The target is a bacterial protein containing a polymerase beta nucleotidyltransferase domain. The site addressed by the starting design, a 71-residue minibinder with two helices, combines the partly hydrophobic face of a target helix with an acidic stretch leading into a strand.

Target sequence: MTAKAYRLEPSLIDAIMRVLAADPRVVFAYLYGSMQTEGHGRDVDIAVYPVDHVDGNLVALDLKIALYHETGMPADVFDVRPIREVLASGDIFGLLYLKKVLEGGRLLVDKDPEVLAAFLERYGFRYRECAGMIQEVLA

Starting design: MKKKLYKEFDKVKRNFKKQYKQIREKYDEYKEQNDDDDDEEVFKALERQLKREYKRFKELFQALIDLLEKQ

Binder helix 1 reaches target D55, N57 and D62 with polar side chains, both helices rest against target L61 and I65, and helix 2 extends toward target D76, F78 and D79. All structures and effects on binding described here are computed rather than measured, and may be mistaken. Each design is made from, and compared with, the working design, the best found up to that point. Replacements always refer to binder residues.

## Design 1: positions 15, 42 and 45

The predicted effect of N15→L/V42→R/A45→K is strongly negative. No reliable binding arrangement emerges, so explanations rest on the starting contacts. Leucine cannot reproduce the hydrogen bond from binder N15 to target N57. On helix 2, long charged side chains replace small ones lying against target Y68 and D76, and may be hard to accommodate.

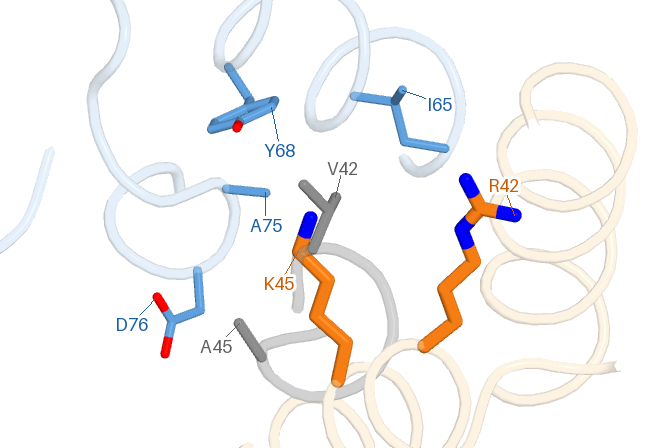
V42→R/A45→K laid onto the earlier pose near target I65, Y68, A75 and D76, with old side chains gray, new ones orange and target residues blue. Throughout, dashed lines are the polar contacts of just the one model drawn; only those that persist from model to model count as bonds in the text.

## Design 2: positions 15, 22 and 45

N15→W/Q22→F/A45→L is expected to reduce affinity sharply. The model again fails to settle on a complex. Binder N15 and Q22 normally hydrogen-bond to target N57 and D55, and bulky aromatic rings probably suit these polar partners poorly. Leucine also adds bulk beside target D76.

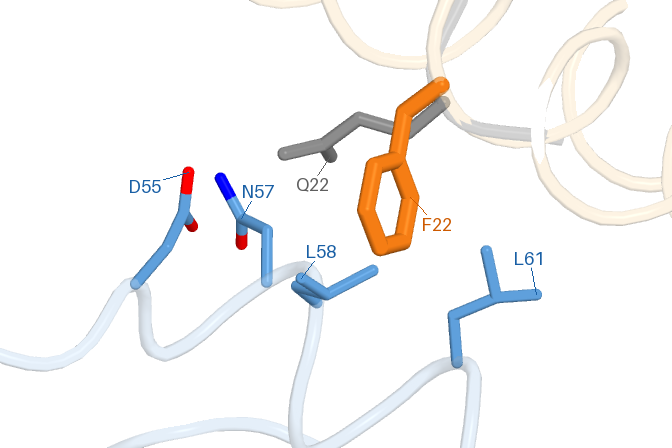
Q22→F laid onto the earlier pose beside target D55, N57, L58 and L61.

## Design 3: positions 45, 49 and 53

With A45→G/Q49→V/E53→R, predicted binding is weaker. Binder Q49 hydrogen-bonds to target K64 and the backbone of D76 and F78, which valine cannot do. Arginine at 53 turns a repulsion from target D79 into a salt bridge, but approaches the target's positive K64 and R81. Glycine at 45 keeps only marginal contact, and the binder shifts, losing its N15 hydrogen bond and R52 salt bridge.

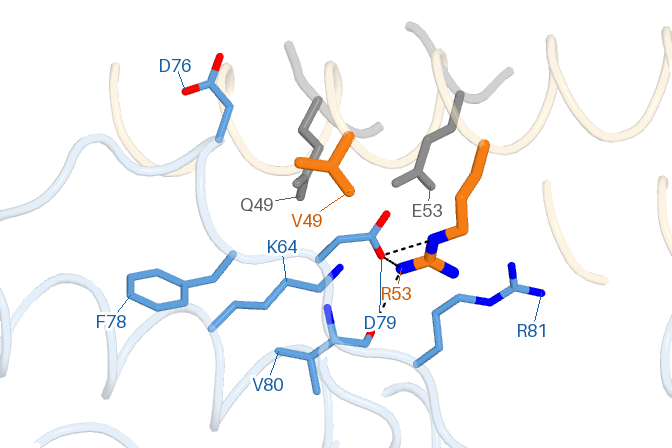
Q49→V/E53→R among target K64, D76, F78, D79 and R81.

## Design 4: positions 19, 26 and 52

Q19→Y/K26→E/R52→Y is predicted to weaken binding severely. The complex is too uncertain for new contacts to be read. Binder K26 and R52 ordinarily form salt bridges with target D62 and D76; neither replacement can, and glutamate would face a like charge. Tyrosine at 19 may also crowd target N57.

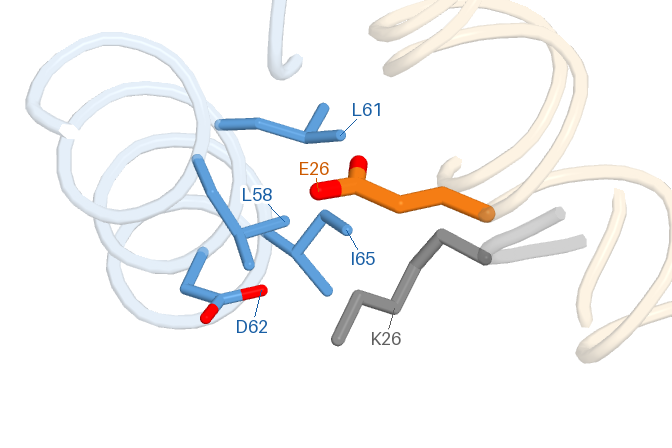
K26→E laid onto the earlier pose near target L61, D62 and I65.

## Design 5: positions 15, 49 and 53

For N15→D/Q49→M/E53→Q, the predicted effect is negative. Aspartate at 15 retains the hydrogen bond to target N57, and glutamine at 53 gains one to target D79. Methionine at 49 fills space against the target but cannot hydrogen-bond to its backbone as glutamine does, making it the likeliest liability.

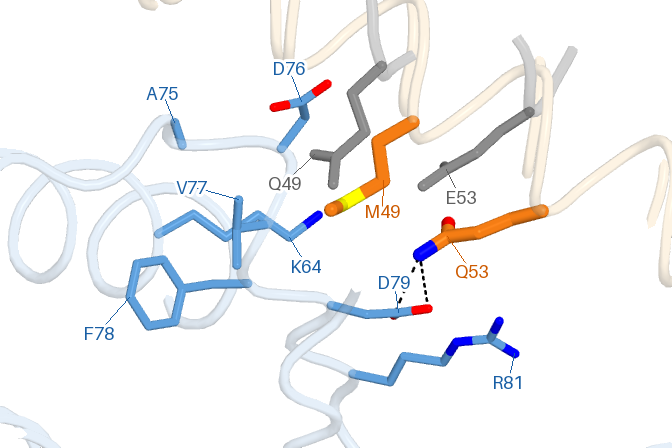
Q49→M/E53→Q beside target K64, D76, F78 and D79.

## Design 6: positions 23, 43 and 46

Predicted binding is much weaker with I23→V/F43→L/L46→W. No dependable pose is found. All three positions belong to the hydrophobic cluster over target L61 and I65. Smaller residues at 23 and 43 could leave gaps, while tryptophan may be too large for the space binder L46 occupies among target L61, K64, I65 and A75.

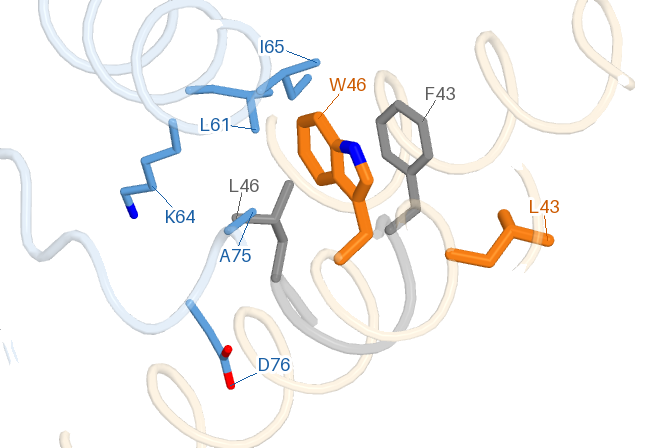
L46→W/F43→L laid onto the earlier pose against target L61, K64, I65 and A75.

## Design 7: positions 26, 42 and 53

K26→V/V42→E/E53→K is expected to reduce affinity. Valine at 26 still touches target L61 but gives up I65 and the salt bridge to D62. Lysine at 53 pairs with target D79 while nearing K64, a mixed exchange. Glutamate at 42 gains a hydrogen bond to the backbone of target A75, yet brings charge to a largely nonpolar patch, which may offset that gain.

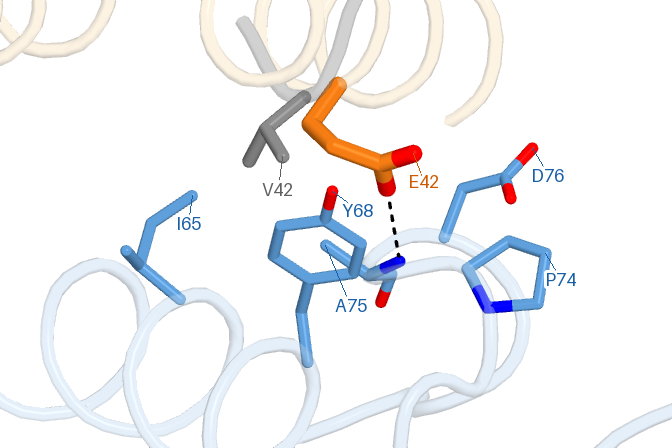
V42→E near target I65, Y68, P74 and A75.

## Design 8: positions 8, 14 and 42

E8→Q/R14→D/V42→M is predicted to strengthen binding. Valine at 42 reaches only target Y68, whereas the longer, flexible methionine spans I65, Y68 and A75. Glutamine at 8 settles against target F93, as do binder L60 and L64, and removes a negative charge from the vicinity of target D91. Position 14 makes no lasting contact. Either new packing site could account for the gain, and this becomes the working design.

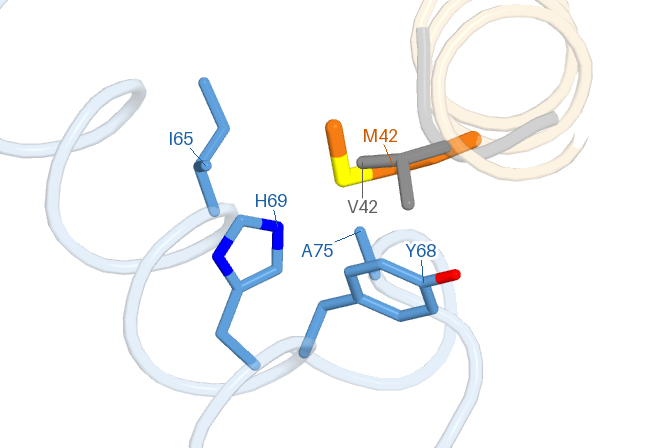
V42→M beside target I65, Y68, H69 and A75.

## Design 9: positions 22, 48 and 52

The predicted effect of Q22→E/R48→W/R52→V is negative. At 22, a hydrogen bond to target D55 gives way to two neighboring negative charges. Valine at 52 loses the salt bridge to target D76, and tryptophan at 48 finds no steady partner. These changes probably leave the binder less complementary to an acidic surface.

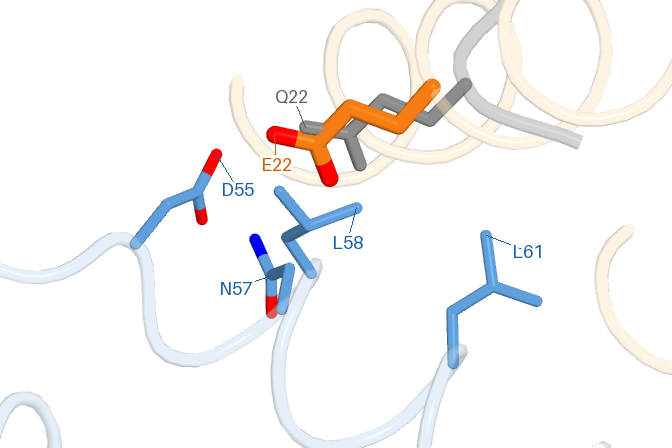
Q22→E near target D55, N57, L58 and L61.

## Design 10: positions 8, 43 and 46

Q8→E/F43→L/L46→N is expected to reduce affinity greatly. The binder no longer has a well-defined position on the target. Because the starting design docks with glutamate at 8, suspicion falls mainly on the hydrophobic cluster. Leucine at 43 offers less surface to target I65, and asparagine at 46 puts a polar amide where leucine lay against target K64 and A75.

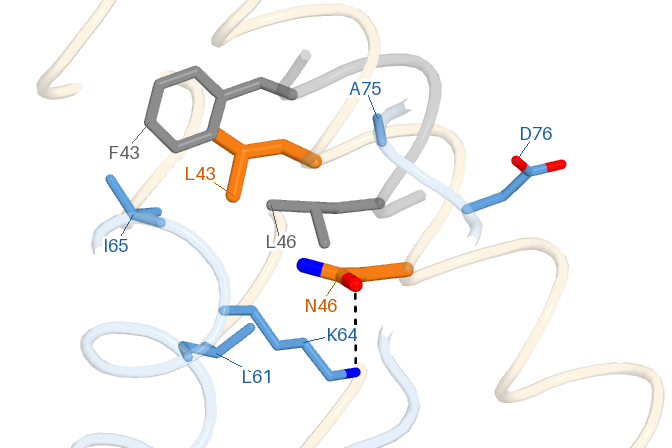
L46→N/F43→L with target L61, K64, I65 and A75.

## Design 11: positions 45, 63 and 67

With A45→G/A63→K/L67→I, predicted binding is stronger. Positions 63 and 67, previously without steady contacts, now engage the target's C-terminal helix. Lysine lies against target V137 and hydrogen-bonds to its backbone, while isoleucine meets E136 and V137. This extension plausibly outweighs the reduced contact at 45 and the loss of the salt bridge from binder R52 to target D76. All three replacements enter the working design.

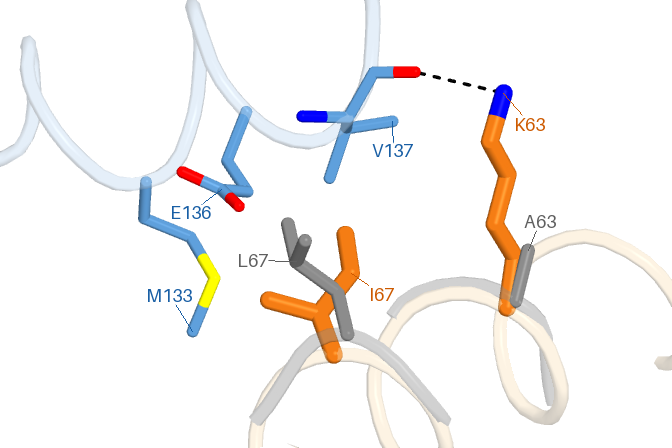
L67→I/A63→K near target M133, E136 and V137, with the old binder laid onto the new pose.

## Design 12: positions 49, 56 and 67

Q49→E/R56→N/I67→V is predicted to weaken binding substantially. Glutamate at 49 resembles glutamine in shape but lacks its amide hydrogen donor. It loses the bonds to target K64 and the backbone of D76 and F78, and sets a negative charge beside D79. This is the most probable cause, since valine at 67 keeps the same partners and position 56 has no steady contact before or after.

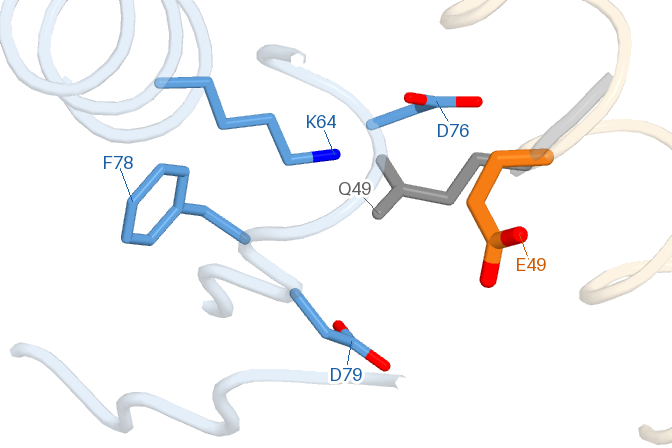
Q49→E among target K64, D76, F78 and D79.

## Design 13: positions 22, 30 and 61

Predicted binding is weaker for Q22→I/Y30→E/F61→M. Isoleucine at 22 gains packing against target N57 and L58 but surrenders the hydrogen bond to D55, and the salt bridge from binder K18 to that aspartate also disappears. Methionine at 61 only grazes target F93, suggesting that an aromatic ring fits better. Glutamate at 30 loses the tyrosine's light contact with target I65 and H69.

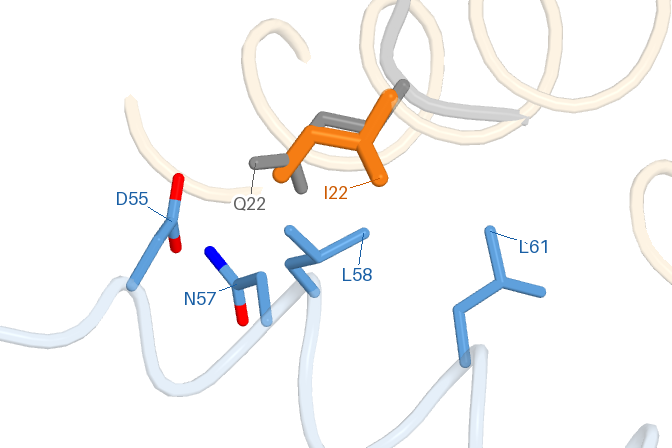
Q22→I beside target D55, N57, L58 and L61.

## Design 14: positions 12, 15 and 22

V12→L/N15→T/Q22→S has a negative predicted effect. Threonine and serine are polar, but apparently too short to maintain the hydrogen bonds to target N57 and D55. Leucine at 12 makes firmer contact with target F93, without compensating overall. Reach seems to matter here as well as polarity.

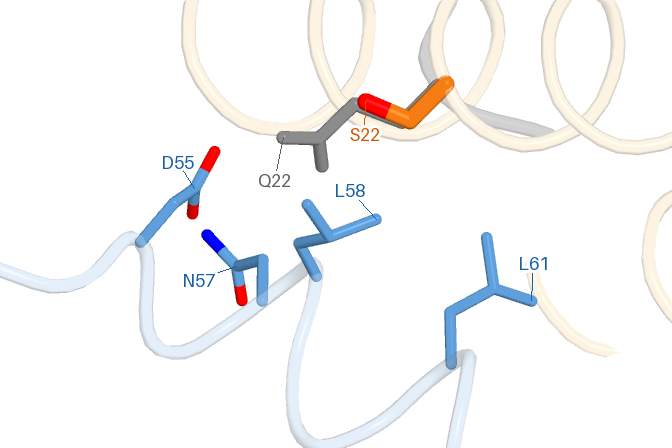
Q22→S near target D55, N57, L58 and L61.

## Design 15: positions 46, 49 and 53

L46→I/Q49→N/E53→Q is expected to enhance affinity. Asparagine at 49 gives up the hydrogen bond to target K64 but preserves those to the backbone of D76 and F78. Glutamine at 53 exchanges a salt bridge with target R81 and repulsion from D79 for a hydrogen bond to D79. Isoleucine at 46 rests on target L61 and K64, and binder R48 and R52 pair with target D76 and D43, respectively.

E53→Q also occurs in design 5, where predicted binding falls; keeping an amide at 49 may be the important difference. The three replacements are carried forward in the working design.

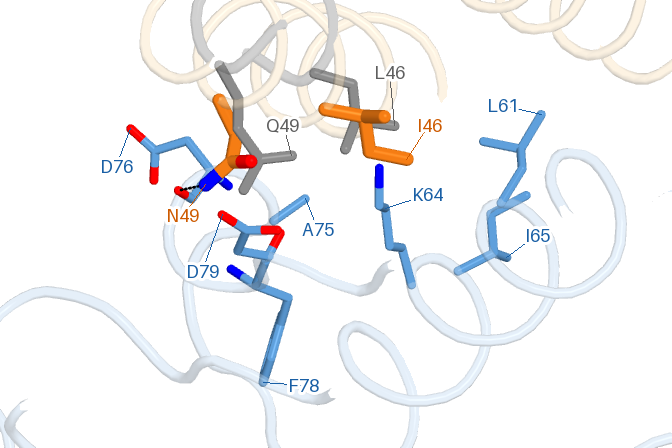
Q49→N/L46→I against target L61, K64, D76, F78 and D79.

## Design 16: positions 12, 32 and 44

V12→I/E32→K/K44→G leaves predicted binding essentially unchanged. Isoleucine at 12 packs more fully against target F93, but the added contact brings no evident benefit. Positions 32 and 44 stay clear of the target, consistent with their tolerating very different side chains. The replacements are not retained.

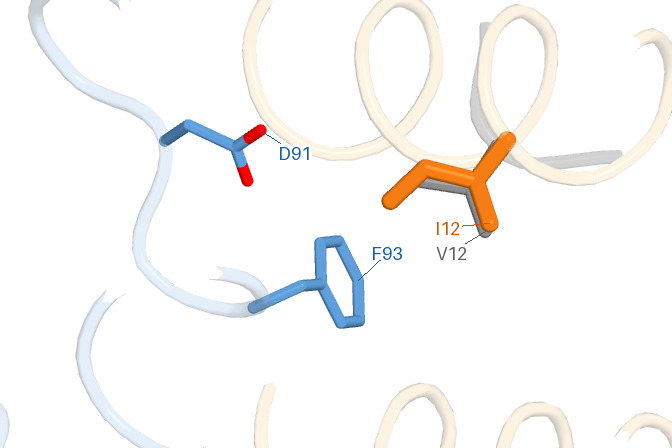
V12→I beside target D91 and F93.

## Design 17: positions 1, 36 and 65

The predicted effect of M1→G/D36→S/I65→L is neutral. Glycine removes the contact between the binder's first residue and target M133, suggesting that this terminal interaction contributes little. Binder positions 36 and 65 have no steady target partners in either form. The working design stays as it is.

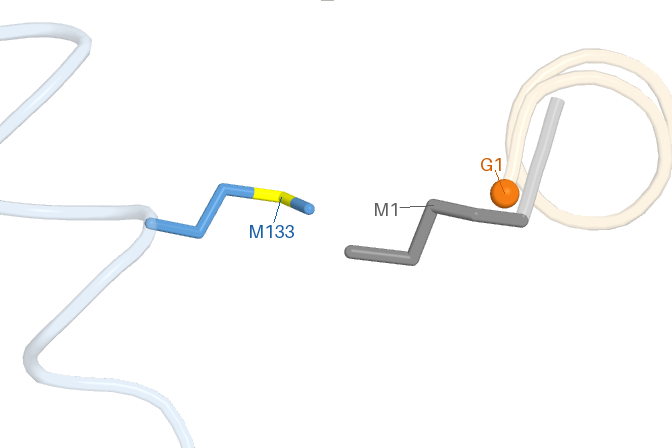
M1→G near target M133.

## Design 18: positions 8, 42 and 60

With Q8→Y/M42→A/L60→I, predicted binding is far weaker. In the working design, binder Q8 hydrogen-bonds to the backbone of target G90 and I92; tyrosine bonds to D91 instead. Alanine at 42 loses target I65 and A75, and isoleucine at 60 loses target L96. Binder N49 also releases the backbone of target F78. With losses spread across the interface, no single replacement can be held responsible.

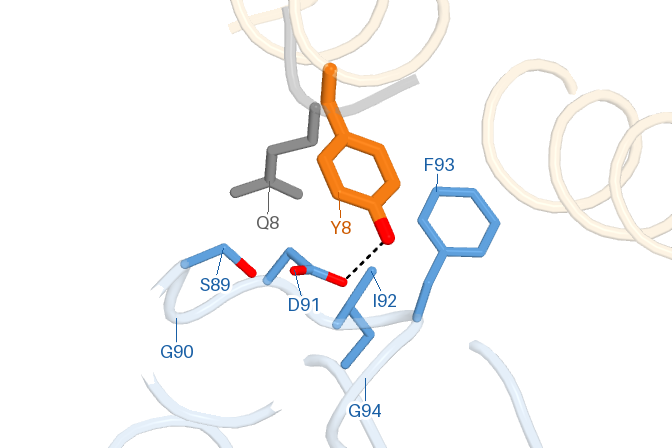
Q8→Y beside target G90, D91, I92 and F93.

## What the predictions favor

The best design overall is design 15, which combines the replacements of designs 8, 11 and 15. Its predicted binding is much stronger than that of the starting design, and its interface is modelled with confidence.

Final design: MKKKLYKQFDKVKDNFKKQYKQIREKYDEYKEQNDDDDDEEMFKGIERNLKRQYKRFKELFQKLIDILEKQ

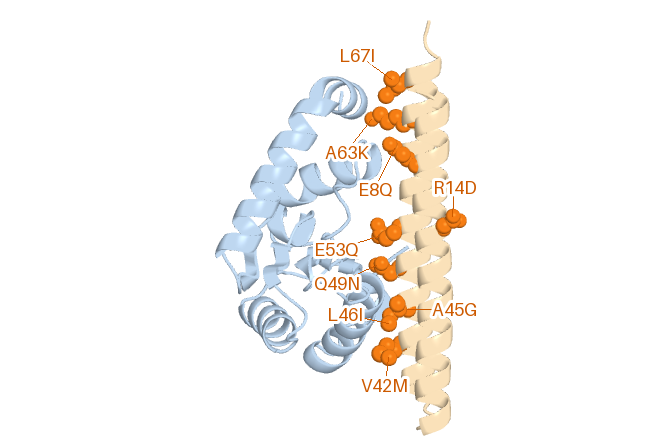
The whole final complex, with the target pale blue, the binder pale orange and side chains that differ from the start shown as orange spheres.

Since replacements always come in groups, preferences at individual positions are inferences. The predictions favor a closely fitted hydrophobic center, with binder I23, M42, F43 and I46 covering target L61, I65, Y68 and A75. A second nonpolar cluster, including binder F57, L60, F61 and L64, gathers around target F93. Binder Q8 hydrogen-bonds to the neighboring loop, and binder K63 and I67 extend the interface to target V137.

Around these clusters, the predictions favor neutral amides of suitable length: binder N15 for target N57, Q22 for D55, Q53 for D79, and asparagine or glutamine at 49 for the backbone of D76 and F78. Positive side chains complement the target's aspartates, notably binder K26 at D62, with K18 at D55 and arginines 48, 52 and 56 around D76 and D43.

The changes to avoid, according to the predictions, are acidic residues at binder positions 22, 26 and 49, loss of the amide at 15, 22 or 49, smaller side chains at 42 and 43, a charged one at 42, and a polar or very bulky one at 46.